Client: The target is an adhesin from Psychrobacter, with this sequence: MKSKVIAKAGLVGVIMSLSLTAQALPTSQVVFAKGSYCGSYTGDLSKGRVFKVSLGANQELVINTDGHVQSVKDSKGRRLADHGDSDYRYYTHSKGEHRITMVGSGFSSAEFCAY

The starting minibinder is: MSELEILQQQLDAVLDQRSNNKMALHEAQKSGASEEEIQRLKRIIKELKEQAREIEEEYERVEAEENQ

Predicted structure:
Amino acid sequence: MKSKVIAKAGLVGVIMSLSLTAQALPTSQVVFAKGSYCGSYTGDLSKGRVFKVSLGANQELVINTDGHVQSVKDSKGRRLADHGDSDYRYYTHSKGEHRITMVGSGFSSAEFCAY
Amino acid sequence: MSELEILQQQLDAVLDQRSNNKMALHEAQKSGASEEEIQRLKRIIKELKEQAREIEEEYERVEAEENQ
């Protein structure tokens, strides 16, 4: 009897949750500047975008942006907690590809720093 | 569902709430909302950070027990 729920609240779009999964977000690879711990992006975030970055374990990922970081998932698919107040800060626990989902109101900038 | 899976779902829910409130705070600041509303959102965001930390600690404790 799970189907459940559903319904009600999540209705918008058939499915609030389903409509989100029905649209693949564009992706970008974070490219670190030569000799830097940071890479940057400037572009349209109004439809959302996923950023991929390869990180090691026990690193700090700091994101400064005029957009919003919705989530960061580690290489094992686990969502990392945001420890930032005015910025976005994550601590990694596994080596590998991390996925950062961001949204914004239009053209936005983001700086991704891995320490 | 395992205990770790339950804890992960609880953590994800809290992280979603915190993310939504951080987005709401950003919008409120841009629209010139009252200082009272700004502080209310900041308080909620802080409380959710603490809730997330507590769930993370329990997750780590359970994970360590499984790996004794």

Consultant: Every structure and binding effect discussed here is predicted by computer, and none is measured at the bench.

Client: What does L to I at position 11 do?

Consultant: L11, in the binder's first helix, has no stable contact with the target. The design underperforms the start in silico, so the swap is dropped. I11 finds no partner either, and binder S19 loses its hydrogen bond to the backbone of target Q70. Isoleucine branches close to the backbone and may unsettle the helix, but the contacts give no clear cause.

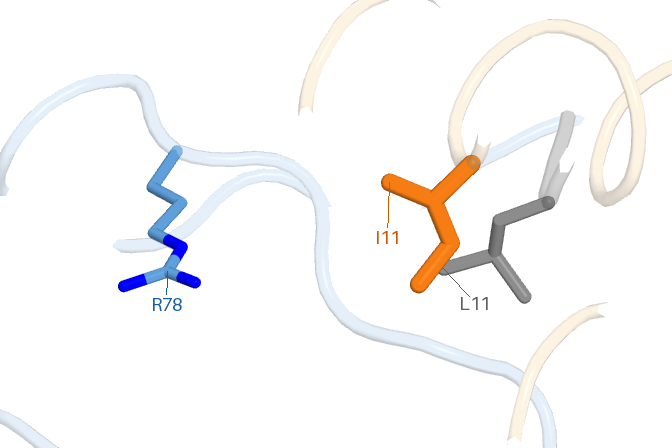
L to I at position 11 near target R78, with the old side chain gray, the new one orange and target residues blue. Dashes in these pictures mark polar contacts in a single prediction; the discussion ignores those that don't recur across predictions.

Client: What about R to H at position 18?

Consultant: Binder R18, in the first helix, forms salt bridges with target D82 and D85 and hydrogen bonds to the backbone of D82 and G84. This design outperforms the start by a wide margin in silico and becomes the running best. H18 simply rests against target D82, while the backbone of target G84 now bonds to binder K49 instead of K22. The contacts alone don't explain so large a gain, though a compact ring may fit beside this loop more easily than a long, flexible side chain.

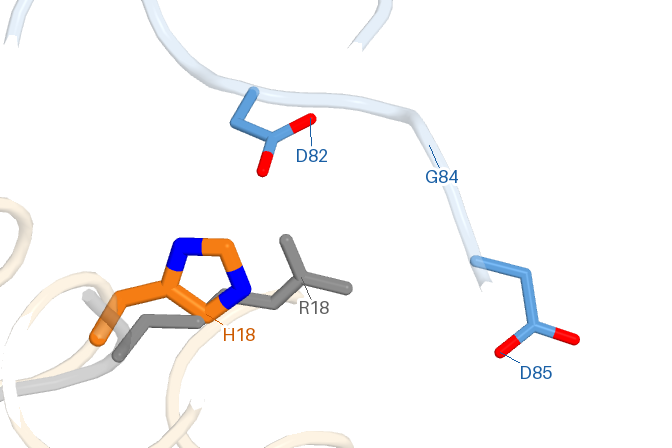
R to H at position 18, with target D82, G84 and D85.

Client: And M to L at position 23?

Consultant: M23, further along the first helix, lies against target H68. The design ties with the running best in silico, so methionine stays. L23 meets the same ring, and binder S19 adds a hydrogen bond to target Q70. Either hydrophobic side chain seems able to supply the H68 contact.

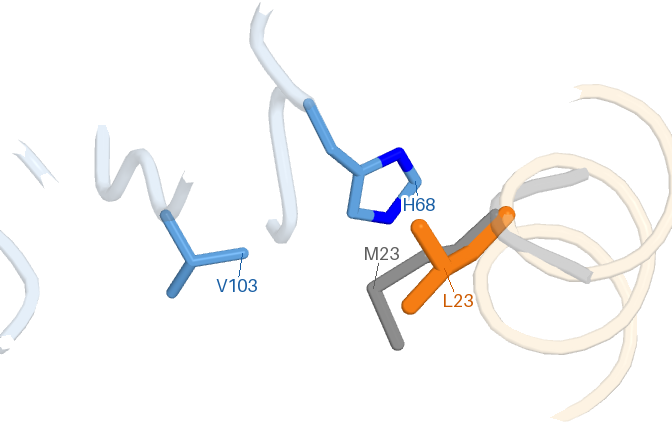
M to L at position 23, with target H68 and V103.

Client: How does Q to L at position 8 fare?

Consultant: Q8, early in the first helix, only grazes target R78 in the running best. In silico, the swap outperforms that design and is carried forward. L8 settles against R78, and salt bridges appear from binder D12 to target R79 and from binder E56 to target R78. Arginine's hydrocarbon stem can support a nonpolar neighbor, but the benefit may come from closer seating of this whole region more than from leucine itself.

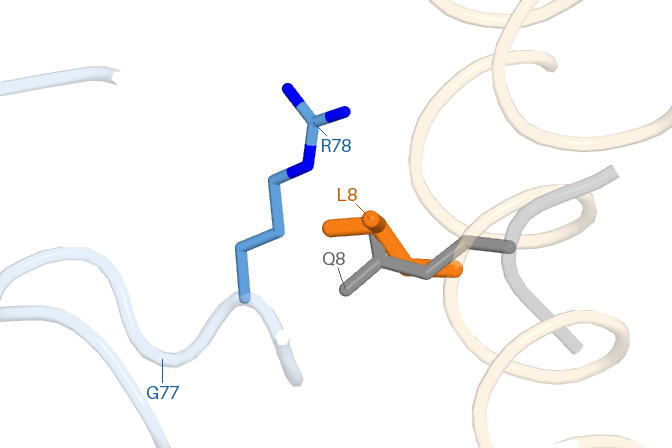
Q to L at position 8, with target G77 and R78.

Client: Suppose we combine D to E at position 12, L to V at position 15, S to D at position 19 and K to G at position 22?

Consultant: All lie in the first helix. D12 pairs with target R79, L15 touches target R79 and A81, and S19 hydrogen bonds to target H68 and Q70. K22 forms a salt bridge with target D82 and bonds to the backbone of D85 and D87. The combination heavily underperforms the running best in silico and is discarded.

The binder shifts. E12 and V15 keep the old partners, but D19 turns to target S71 and R79, and G22 offers only a backbone hydrogen bond to target H68. Binder H18 also loses target D82. Removing the polar anchors at 19 and 22 is a plausible cause, though no swap is isolated.

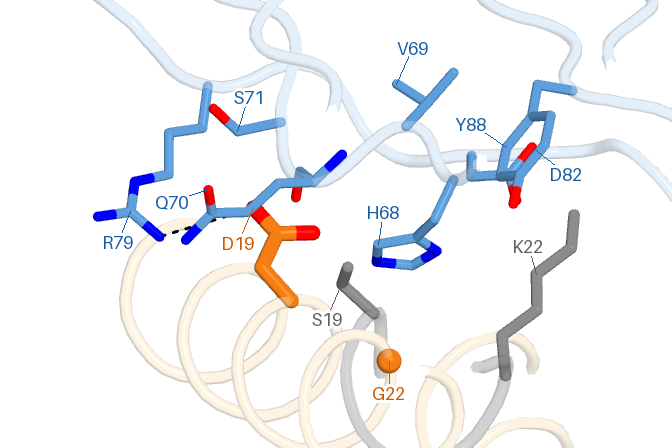
S to D at position 19 and K to G at position 22, with target H68, V69, Q70, S71, R79, D82 and Y88.

Client: What happens with D to Q at position 12, H to N at position 18, H to M at position 26 and E to V at position 56?

Consultant: In the first helix, D12 pairs with target R79, H18 touches target D82, and H26 skims target D85, S86 and Y88. In the second, E56 pairs with target R78. The result is level with the running best in silico, and the swaps are not kept. The binder sits differently, with Q12 against target S105, V56 against target Q70, and no lasting partner for N18 or M26. The tie therefore says little about each swap in the original arrangement.

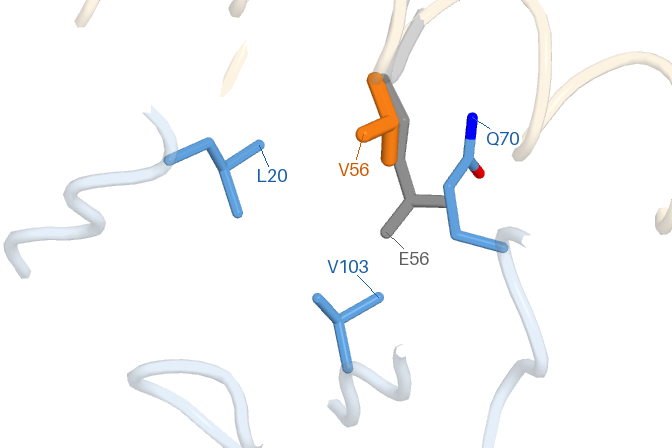
E to V at position 56, with the old binder overlaid on the new pose beside target L20, Q70 and V103.

Client: How about L to Y at position 15, D to Q at position 16, H to K at position 18 and H to S at position 26?

Consultant: Binder L15 lies against target R79 and A81, and binder D16 forms a salt bridge with R79. H18 touches target D82, and H26 skims the target around S86. In silico this design underperforms by a large margin, leaving the running best unchanged.

Y15 spreads over target R79, A81 and D82, Q16 hydrogen bonds to R79, K18 bonds to the target backbone at D82 and G84, and S26 has no stable partner. Binder K22 and K49 lose backbone bonds to that loop. Tyrosine may be too bulky, or a long cation at 18 may again fit poorly, but the effects can't be separated.

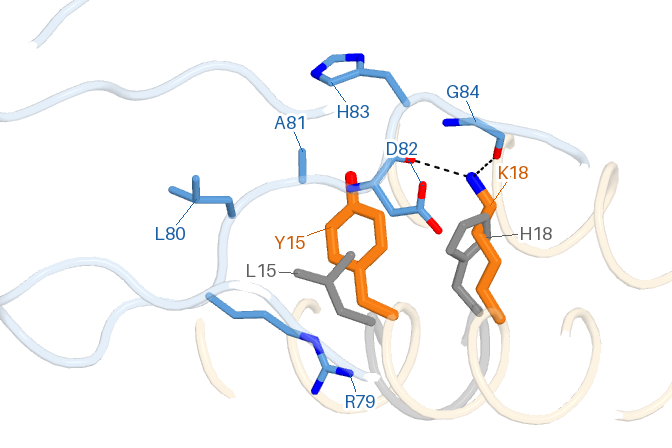
L to Y at position 15 and H to K at position 18, with target R79 through G84.

Client: What does K to G at position 49 do?

Consultant: K49 reaches from the second helix to hydrogen bond with the backbone of target G84. The design underperforms the running best in silico, so lysine stays. G49 makes no lasting contact. Binder R53 now meets target H83, and binder E56 trades target R78 for the backbone of A81. The likely cost is a looser hold on the loop around G84, and glycine may also destabilize the helix.

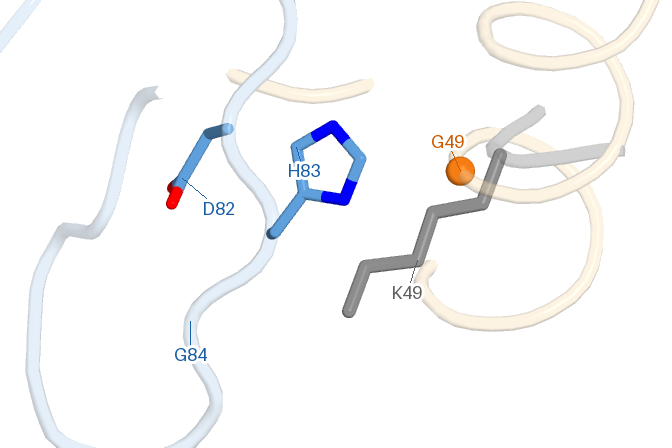
K to G at position 49, with target D82, H83 and G84.

Client: And L to G at position 15, M to L at position 23, E to A at position 47 and R to I at position 53 together?

Consultant: L15 touches target R79 and A81, and M23 touches target H68. E47 and R53, in the second helix, have no stable target partners. This set outperforms the running best in silico, and all four swaps are carried forward.

The backbone of G15 hydrogen bonds to target R79, L23 keeps target H68, I53 leans on target H83, and A47 stays out of contact. Binder D16 gives up its salt bridge with R79, and D16, S19 and N20 all gain hydrogen bonds to target Q70. Removing the side chain at 15 may let the helix approach more closely while I53 adds a nonpolar contact, but no single swap can take the credit.

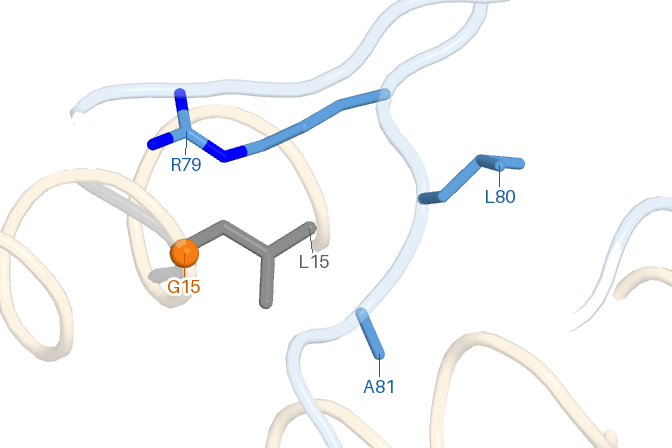
L to G at position 15, with target R79, L80 and A81.

Client: What about L to S at position 23?

Consultant: L23 sits against target H68. In silico the design matches the running best, which keeps leucine. S23 still reaches H68, although binder S19 and N20 lose hydrogen bonds to target Q70. A large hydrophobic side chain appears unnecessary here.

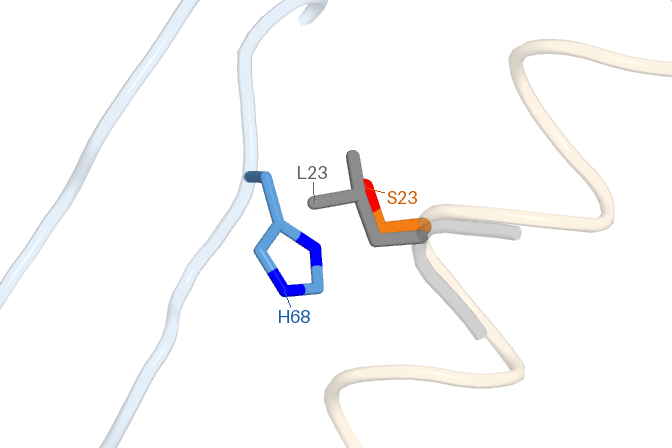
L to S at position 23, with target H68.

Client: How does E to I at position 60 fare?

Consultant: E60, in the second helix, forms a salt bridge with target R78 and touches target H93. Performance is about unchanged in silico, so E60 remains. I60 only brushes H93 and cannot pair with R78. That salt bridge may be worth little, as is common where water competes for the charges.

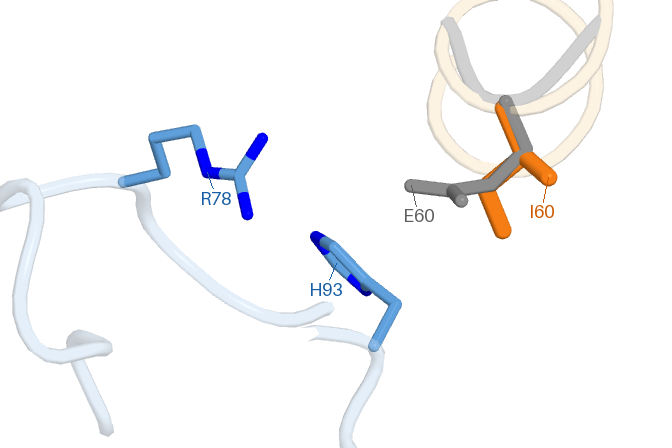
E to I at position 60, with target R78 and H93.

Client: And L to F at position 8?

Consultant: L8 rests on target R78. The design draws even with the running best in silico and is not adopted. F8 covers target G77 as well as R78, but the extra surface apparently adds little.

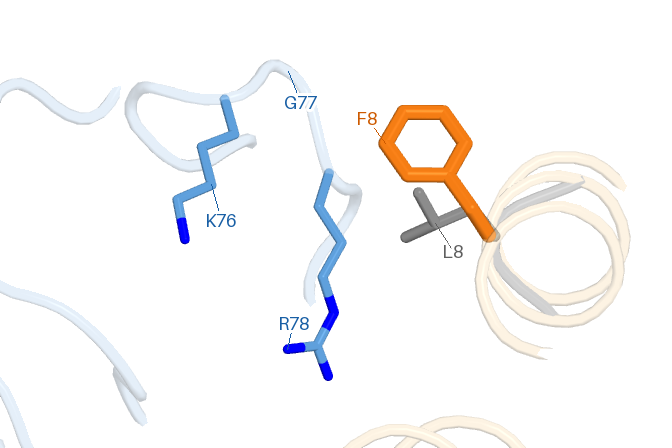
L to F at position 8, with target K76, G77 and R78.

Client: What comes of K to Y at position 30?

Consultant: K30, near the end of the first helix, makes only glancing contact with target S105. The swap makes no clear difference in silico, so lysine stays. Y30 has no stable partner, which suggests that this position lies outside the working interface.

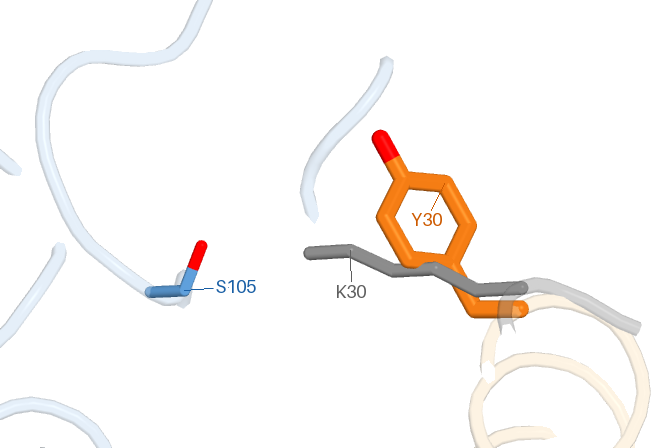
K to Y at position 30, with target S105.

Client: What about L to V at position 11?

Consultant: In the running best, L11 just brushes target R79 and A81. The two designs are on a par in silico, and leucine is retained. V11 grazes only R79. Valine branches near the backbone as isoleucine does, so branching alone seems not to explain the earlier isoleucine result, although the surrounding sequence now differs.

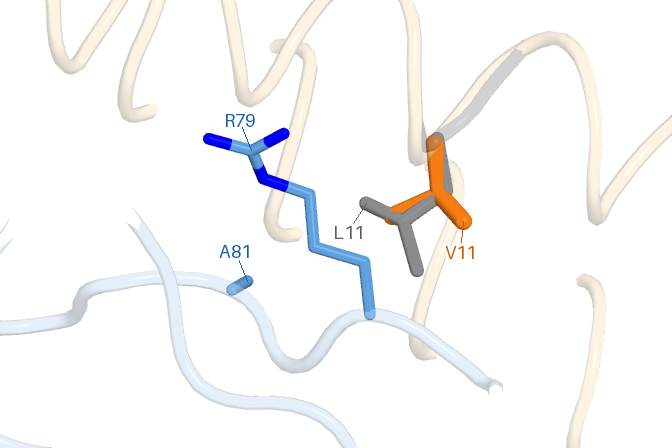
L to V at position 11, with target R79 and A81.

Client: How does L to Q at position 8 do?

Consultant: L8 lies against target R78. Restoring the starting residue neither outperforms nor underperforms the running best in silico, so L8 stays. Q8 now also sits against R78, where earlier it only grazes it. Perhaps the swaps adopted in between seat this region well enough that leucine's advantage fades.

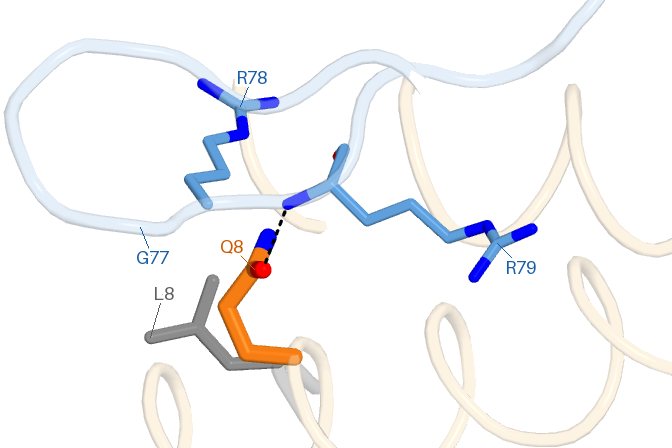
L to Q at position 8, with target G77, R78 and R79.

Client: And L to M at position 23?

Consultant: L23 touches target H68. In silico this is a tie, and the running best stands. M23 keeps that contact, while binder D16, S19 and N20 lose hydrogen bonds to target Q70. This suggests that neither leucine here nor those added bonds is essential to the earlier gain from four swaps.

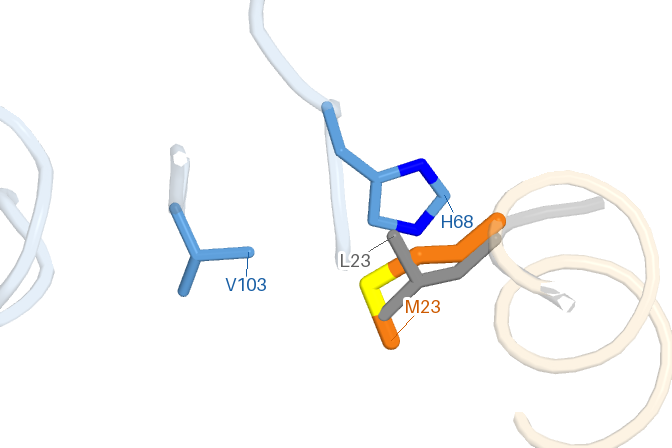
L to M at position 23, with target H68 and V103.

Client: Which design is best overall?

Consultant: It is the one carrying L8, G15, H18, L23, A47 and I53: MSELEILLQQLDAVGDQHSNNKLALHEAQKSGASEEEIQRLKRIIKALKEQAIEIEEEYERVEAEENQ

It far outperforms the start in silico, and its interface is predicted with confidence.

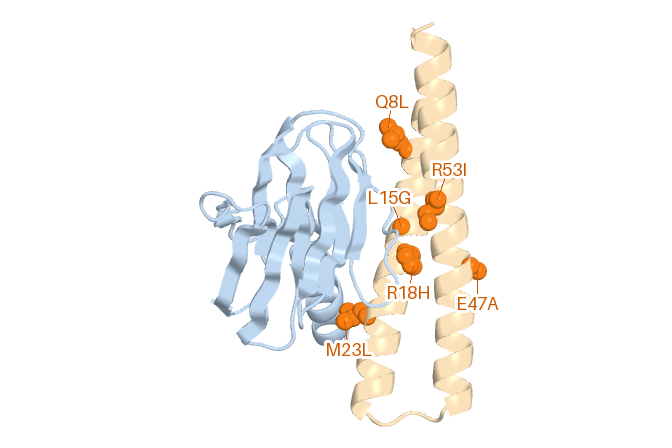
The whole final complex, with the target pale blue, the binder pale orange and side chains that differ from the start as orange spheres.

Client: So what does this target want from a binder?

Consultant: The predictions favor a binder that holds the target loop from D82 to D87 with both helices. Histidine in place of arginine at binder position 18 gives the largest gain from a single swap, despite the lost salt bridges. Lysines at 22 and 49 reach the loop's aspartates and backbone, though only K49 is tested alone.

The favored design also has a small polar S19 bonding to target H68, V69 and Q70, an acidic D12 facing target K73 and R79, and E56 reaching target A81, H83 and H93. Glycine at 15 beside target R79 and a hydrophobic I53 on target H83 are supported only as part of a group. Position 8 contacts target R78 with leucine, phenylalanine or glutamine, and position 23 contacts target H68 with leucine, methionine or serine. Positions 30 and 60 tolerate the swaps tried.

The predictions argue against arginine at 18, glycine at 49 and, in the starting sequence, isoleucine at 11. They also disfavor the combinations that remove S19 and K22 together or pair a bulky tyrosine at 15 with lysine at 18.